A binder at this site had to cover exposed aliphatic and aromatic side chains while accommodating the charged and polar groups among them. The target was a bacterial protein of the nuclear transport factor 2 family, and the binder a helical miniprotein of 67 residues.

Target sequence: MILRDWVNSLFAAIDRQDAAAFAAFLAEDARFAFGNLPAVAGRDAIREFVAGFFASIRAVSHSVPDAWQSGDALTCRGEVTYTRHDGSTLTVPFANVLLMAGDRVRDYRIYADTSALYAAQ

Starting binder: NEEEAVKKFLKLFRKAKKQVKKYKAQGNLKKARKVAREARKKYADTPLGQYGDFAYYAFMAEIKKNQ

Predicted structure:
């Protein structure tokens, strides 16, 4: 699989807020960690958590200019824009480090500071 | 243990979502909003605070749906 196409497919699933399509990228025993938050374990639990997160916002959009893979570690970086339900936005830089098992993600780690996301404007 | 705390959060999230939908169907929007606020408050000032925040905004969006 071509790395850029895989990354584009992953973020297309996220940006259309499709929790089932996102979860299909994961190994059954995957772990998912956002920033300093405790990891969610298991593909079904991650799908449920991510669906809840998508419901908490109006929209999400990623710009991912850089991606690379070294062995089983896939890294990508860019910016993510969240649109809150009131229409206001938050744009932050992000990086993902994904530990792969074949073409599935076993460990999905997100490095972004979204502490302002739920702050009222 | 953090893994158990996340499992407990997900169980709470499922129950709270059902309650929000129930109160909304009954036309009791005040009680539906109270469920959302209590979910947020329960996790405030804990390592899971952002999870409480996302539950709140997810439930408020559900309450406002079809307005």
């Amino acid at each position: 699989m071509i790395l850029r196409d895989w990354v584009n497919s992953l973020f297309a699933a996220i940006d259309r807020q499709d929790a089932a399509a996102f979860a299909a990228f994961l190994a059954e025993d995957a772990r998912f960690a956002f920033g300093n938050l405790p990891a969610v374990a298991g593909r079904d639990a991650i799908r449920e958590f991510v669906a809840g997160f998508f419901a908490s916002i109006r929209a999400v959009s990623h710009s991912v200019p850089d991606a690379w893979q070294s062995g089983d570690a896939l890294t990508c970086r860019g910016e993510v824009t969240y649109t809150r339900h009131d229409g206001s936005t938050l744009t932050v830089p992000f990086a993902n480090v994904l530990l792969m098992a074949g073409d599935r993600v076993r460990d999905y780690r997100i490095y972004a500071d979204t502490s302002a996301l739920y702050a009222a404007q | 243990n953090e893994e158990e705390a996340v499992k407990k959060f997900l169980k709470l999230f499922r129950k709270a979502k059902k309650q929000v939908k129930k109160y909304k169907a009954q036309g009791n929007l005040k009680k539906a909003r109270k469920v959302a606020r209590e979910a947020r408050k329960k996790y405030a000032d804990t390592p899971l605070g952002q999870y409480g925040d996302f539950a709140y905004y997810a439930f408020m969006a559900e309450i406002k749906k079809n307005q």

Binder helix 1 lay along target Pro38, Val40, Glu48 and Phe49, while helix 3 reached from target Leu37 across Phe49 and Ser56 to His85 and Tyr118. All structures and effects on binding came from a predictive model, and none was measured. Each step was compared with the baseline, the best design so far, and every mutation was in the binder.

## Step 1

Against the starting design, Tyr51Leu + Tyr57Asn + Ala58Gln lowered predicted affinity. Leu51 stayed against target Leu37 and Phe49 but could not make tyrosine's hydrogen bond to the Pro38 backbone. Asn57 lost target Ser56, Gln58 lost Ala55, and the binder shifted, giving up some helix 1 contacts. No one mutation could be blamed.

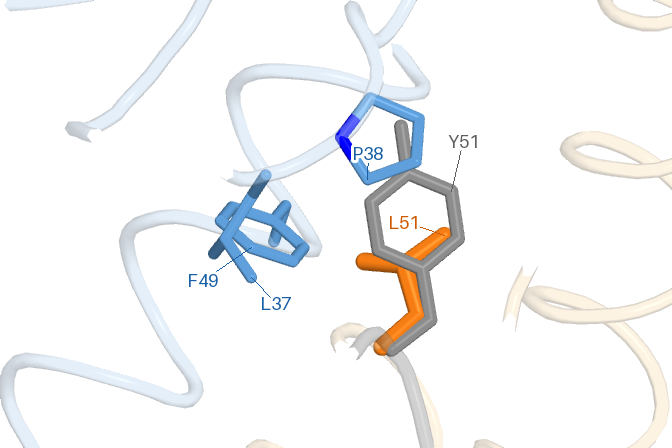
Tyr51Leu near target Leu37, Pro38 and Phe49, with the old binder overlaid on the new pose (old side chain gray, new orange, target blue). Each close-up shows one of several predicted models, with close polar atoms joined by dashes; the text counts only contacts that most of the models share.

## Step 2

If Arg14His + Leu48Ile + Asp53Pro were made, binding would probably be severely compromised. The original residues had met target Glu48 (through a salt bridge), Pro38 and Tyr118, respectively. The variant could not be placed reliably. Mostly neutral histidine may have forfeited the bridge, and proline may have distorted helix 3.

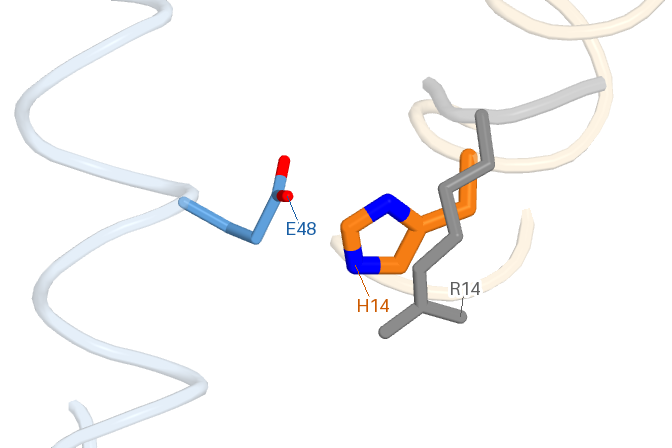
Arg14His beside target Glu48.

## Step 3

After Glu3Asp + Gln50Arg + Tyr51Arg, the binder likely bound far more loosely. Asp3 formed a salt bridge with target Arg31, but Arg50 traded Leu37 and the hydrogen bonds to Thr114 for contact with Ser115. Arg51 kept tyrosine's partners, although its charge may have been unwelcome beside target Leu37 and Phe49.

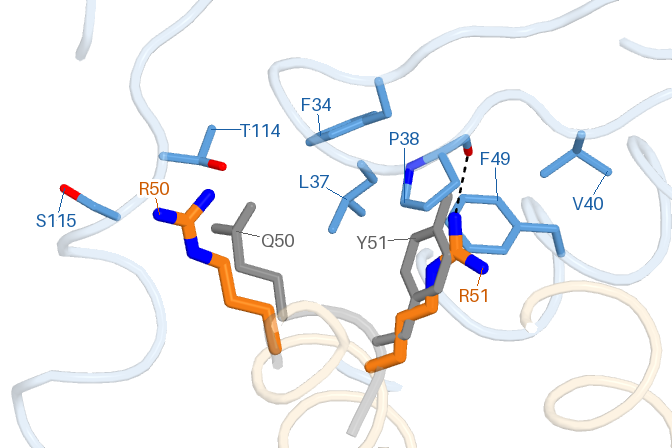
Tyr51Arg and Gln50Arg among target Leu37, Phe49, Thr114 and Ser115.

## Step 4

The binding outlook for Ala58Glu was likely positive. Alanine had touched target Ala55 and Ser56; glutamate also reached Gly52, and binder Phe54 added target Phe34 and Leu37, though some contacts elsewhere lapsed. With no salt bridge at Glu58, the benefit plausibly came from a longer side chain covering these small helical residues. This became the baseline.

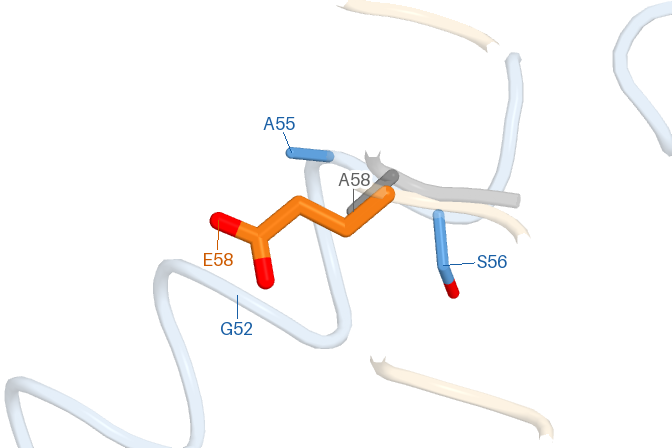
Ala58Glu against target Gly52, Ala55 and Ser56.

## Step 5

Relative to the new baseline, Pro47Ile sharply lowered predicted affinity. This loop proline had only grazed target Leu37 and Pro38, yet its replacement left the binding mode uncertain. Its rigid ring may have shaped the approach to helix 3.

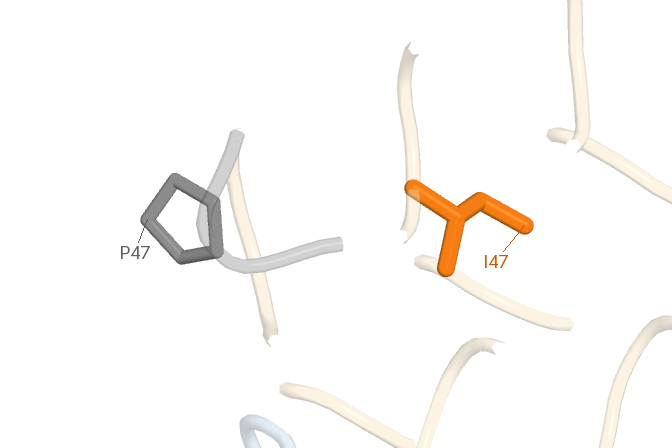
Pro47Ile overlaid on the earlier pose, with no target residue close enough to draw.

## Step 6

With Val6Met + Leu29Tyr + Pro47Ile, binding would probably be much poorer. Met6 kept target Val40 but lost Pro38, which Ile47 now touched, and position 29 stayed off the interface. Binder Gln50 lost its hydrogen bond to the target Thr114 backbone. Since Pro47Ile was damaging alone, this step said little about its companions.

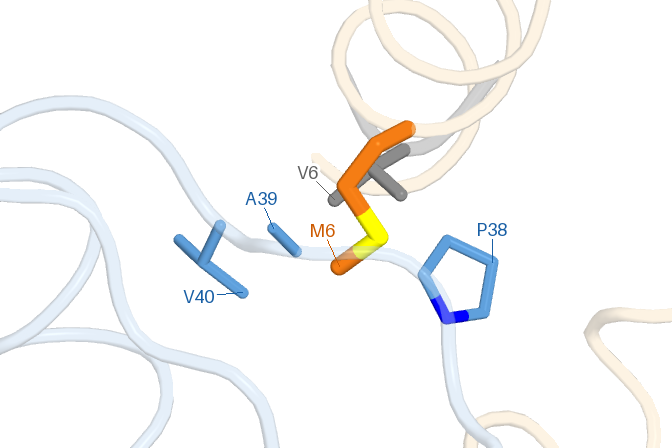
Val6Met near target Pro38, Ala39 and Val40.

## Step 7

After Tyr51Arg alone, the binder was predicted to hold far more weakly. Tyrosine had rested against target Leu37, Val40 and Phe49 while hydrogen bonding to the Pro38 backbone; arginine gave no dependable placement. As in step 3, a flexible cation seemed a poor substitute for a ring on this nonpolar patch.

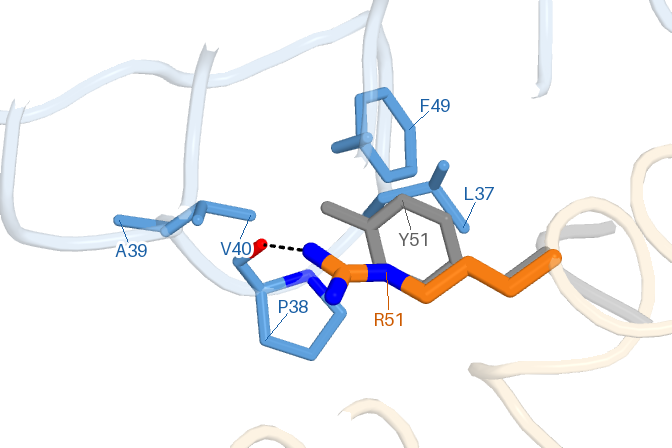
Tyr51Arg among target Leu37, Pro38, Val40 and Phe49.

## Step 8

For Tyr57Val, the binding outlook was likely very negative. The tyrosine had spanned target Ser56 and Tyr118, and the variant's position on the target was unresolved. Short, branched valine probably lacked that reach, and it also suits helices poorly.

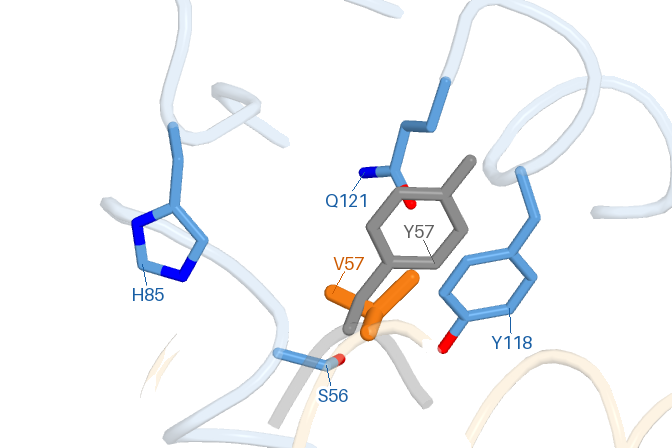
Tyr57Val near target Ser56, His85 and Tyr118.

## Step 9

Compared with the baseline, Arg40Met + Tyr51Lys + Tyr57Leu greatly reduced predicted affinity. Arg40, in helix 2, had only skimmed target Tyr118, but both tyrosines had been well engaged. No trustworthy complex emerged. Losing the rings was a plausible cause, though the effects could not be separated.

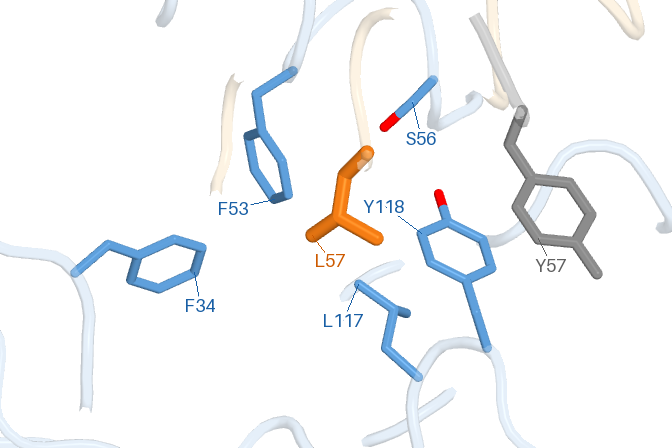
Tyr57Leu overlaid on the earlier pose, near target Phe53, Ser56 and Tyr118.

## Step 10

If Leu10Ala were made, binding would probably suffer badly. Leucine had made only glancing contact with target Val40 and Ala45, yet the alanine variant had no reliable placement. The contacts did not explain this; leucine may have braced neighboring side chains.

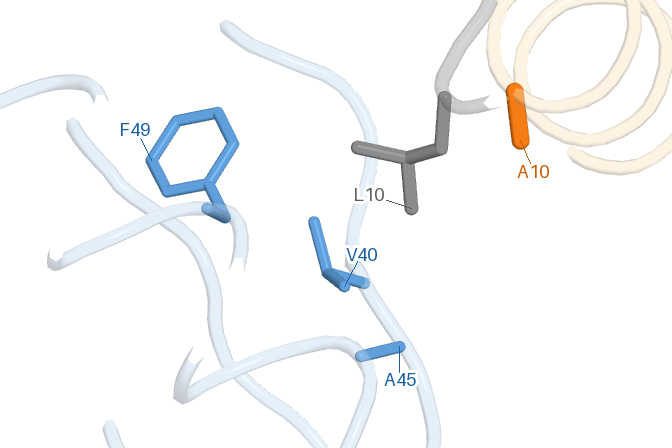
Leu10Ala near target Val40, Ala45 and Phe49.

## Step 11

After Glu2His + Val6Ala + Tyr57Pro, the binder likely bound much less tightly. Glu2 and Val6 had covered target Pro38, with Val6 also on Val40, and the variant's orientation was uncertain. Alanine offered less nonpolar surface, while proline removed an aromatic ring and may have kinked helix 3.

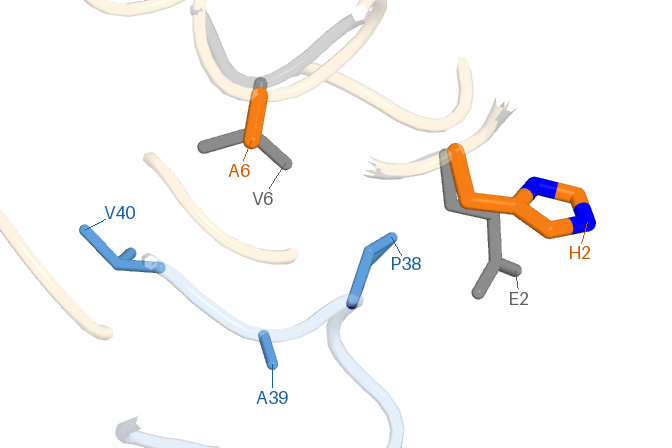
Val6Ala and Glu2His overlaid on the earlier pose, beside target Pro38 and Val40.

## Step 12

For Tyr51Gln + Phe54Met + Ala61Gly, the predicted binding outlook was strongly negative. Gln51 lost target Val40 and the hydrogen bond to Pro38. Met54 retained target Phe49, Phe53 and Tyr118 but lost Phe34 and Leu37, and Gly61 scarcely reached His85. Together they apparently thinned the contact surface of helix 3.

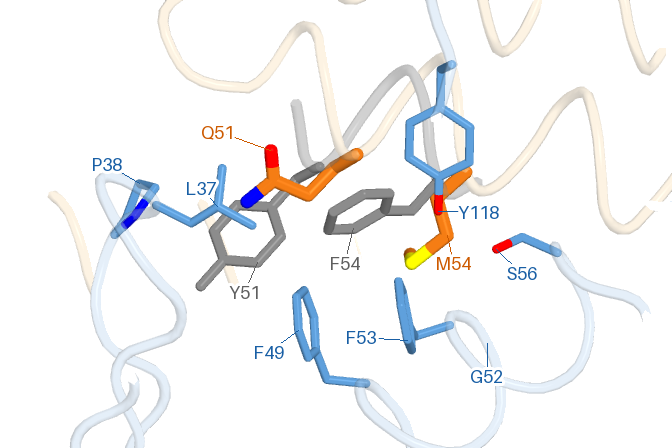
Phe54Met and Tyr51Gln among target Leu37, Phe49, Phe53 and Tyr118.

## Step 13

Against the baseline, Leu10Ile lowered predicted affinity steeply. Both isomers only brushed target Val40 and Ala45. Elsewhere, despite some new contacts, binder Gln50 lost its hydrogen bonds to target Thr114 and binder Asp53 left Tyr118. Taken with Leu10Ala, this suggested that leucine's particular shape helped seat the helices.

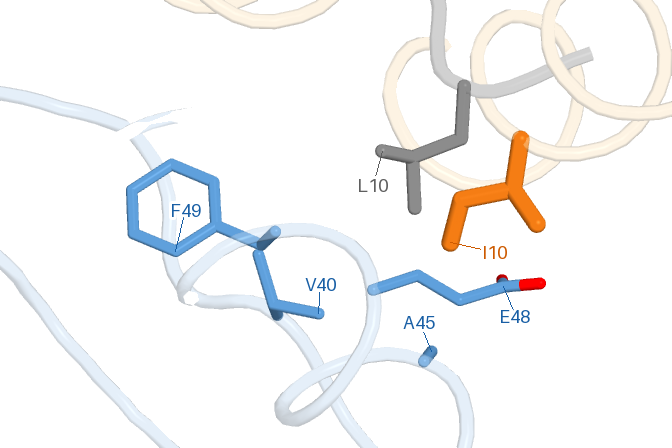
Leu10Ile near target Val40, Ala45, Glu48 and Phe49.

## Step 14

If Glu2Asp + Val6Met + Phe13Trp were made, binding would probably be improved. Asp2 stayed on target Pro38, and Met6 added Phe49 to valine's contacts. Trp13 lay against target Glu48 and Phe49, where phenylalanine had lacked a steady partner. Binder Arg40 and Tyr51 also gained hydrogen bonds to the target backbone. Larger nonpolar side chains plausibly filled space around Phe49, but no mutation was isolated. All were carried into the baseline.

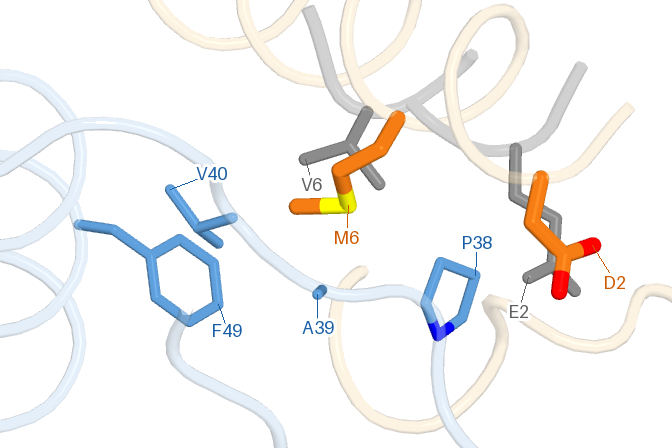
Val6Met and Glu2Asp beside target Pro38, Val40 and Phe49.

## Step 15

After Pro47Ile on this new background, the binder likely bound far more loosely. Proline's faint contact with target Leu37 vanished, as did the newly gained hydrogen bonds of binder Arg40 and Tyr51. These distant losses again suggested a structural role for proline.

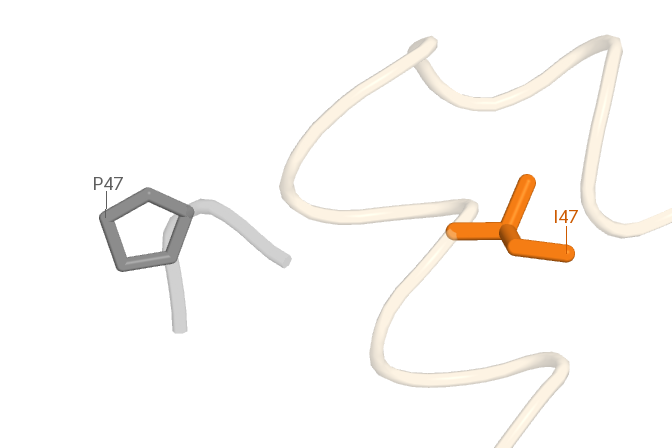
Pro47Ile with the old binder overlaid on the new pose and no target residue close enough to draw.

## Step 16

The binding outlook for Lys8Glu was likely neutral. Neither side chain engaged the target steadily, which was consistent with a tolerated charge reversal. The baseline was unchanged.

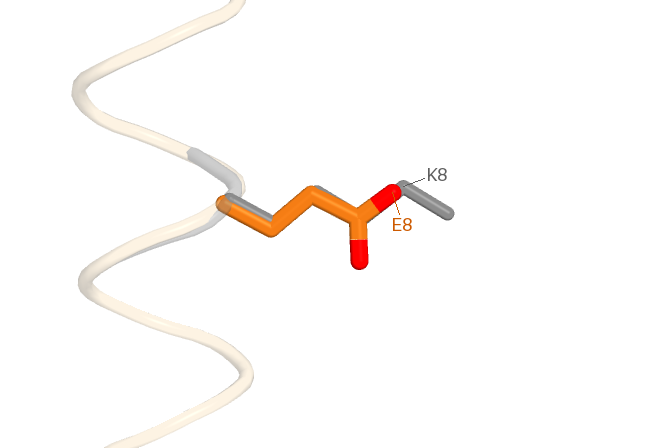
Lys8Glu, with no target residue close enough to draw.

## Step 17

Relative to the baseline, Leu12Asp raised predicted affinity. Neither residue had a steady target partner. Binder Leu10 gained target Phe49 and Phe54 gained Gly52, while Met6 lost Val40 and Tyr51 lost Phe34. The effect appeared indirect, and the contacts gave no clear reason for it. The mutation was kept.

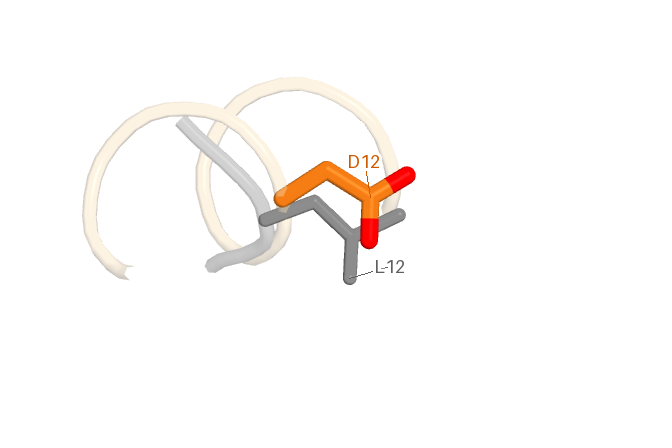
Leu12Asp, with no target residue close enough to draw.

## Step 18

With Leu10Glu + Tyr51Asp + Glu58Gln, binding would probably be greatly impaired. Leu10 and Tyr51 had both covered target Phe49, and Glu58 had met Gly52 and Ser56. The variant could not be positioned with confidence. Burying carboxylates against a phenyl ring was the likeliest problem, though the milder Glu58Gln was not tested separately.

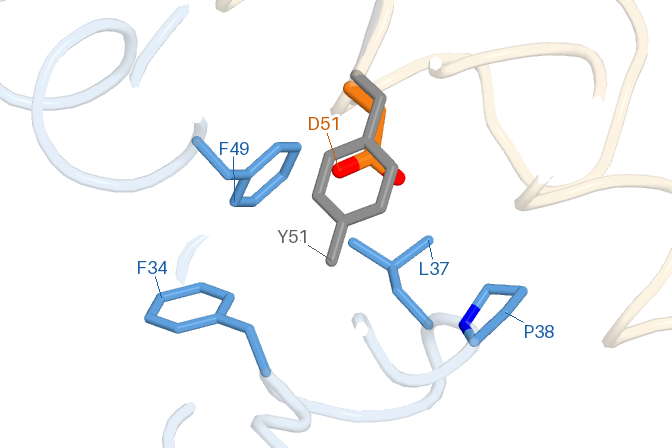
Tyr51Asp overlaid on the earlier pose, near target Phe34, Leu37, Pro38 and Phe49.

## What the target asked of a binder

The best design came from step 17 and carried Glu2Asp + Val6Met + Leu12Asp + Phe13Trp + Ala58Glu. It was predicted to bind far better than the starting design, through a confidently modelled interface.

Final binder: NDEEAMKKFLKDWRKAKKQVKKYKAQGNLKKARKVAREARKKYADTPLGQYGDFAYYEFMAEIKKNQ

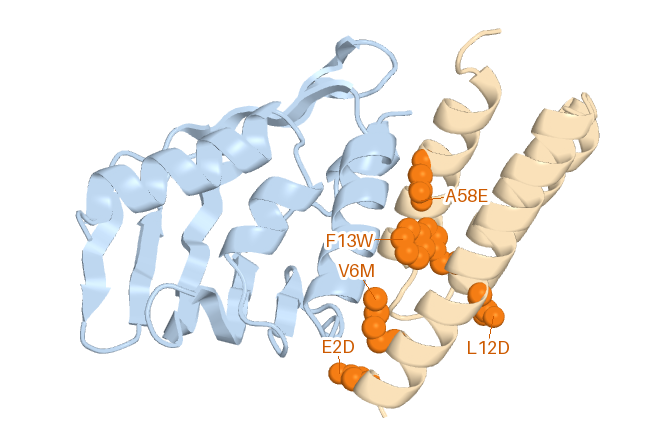
The final complex, with the target pale blue, the binder pale orange and side chains that differ from the start as orange spheres.

The predictions favored surrounding target Phe49 with large nonpolar or aromatic side chains, supplied by binder Met6, Leu10, Trp13, Tyr51 and Phe54. Tyr51 also covered target Leu37, and Phe54 extended to Phe53 and Tyr118. They likewise favored a long aromatic residue at binder position 57, spanning target Ser56 and Tyr118, and glutamate over alanine at 58, against Gly52 and Ser56.

Charged residues sat around this core: binder Arg14 paired with target Glu48, Asp2 joined Leu48 at target Pro38, and Asp53 met Tyr118. Binder Ala61 touched target His85. These were retained, but never tested singly.

The predictions argued against putting charge at position 51, shortening Tyr57, shrinking or reshaping Leu10, and replacing Pro47 with isoleucine. Prolines within helix 3 were also disfavored, though only in combinations. Pro47 and Asp12 suggested that residues with little or no target contact could still matter to predicted binding.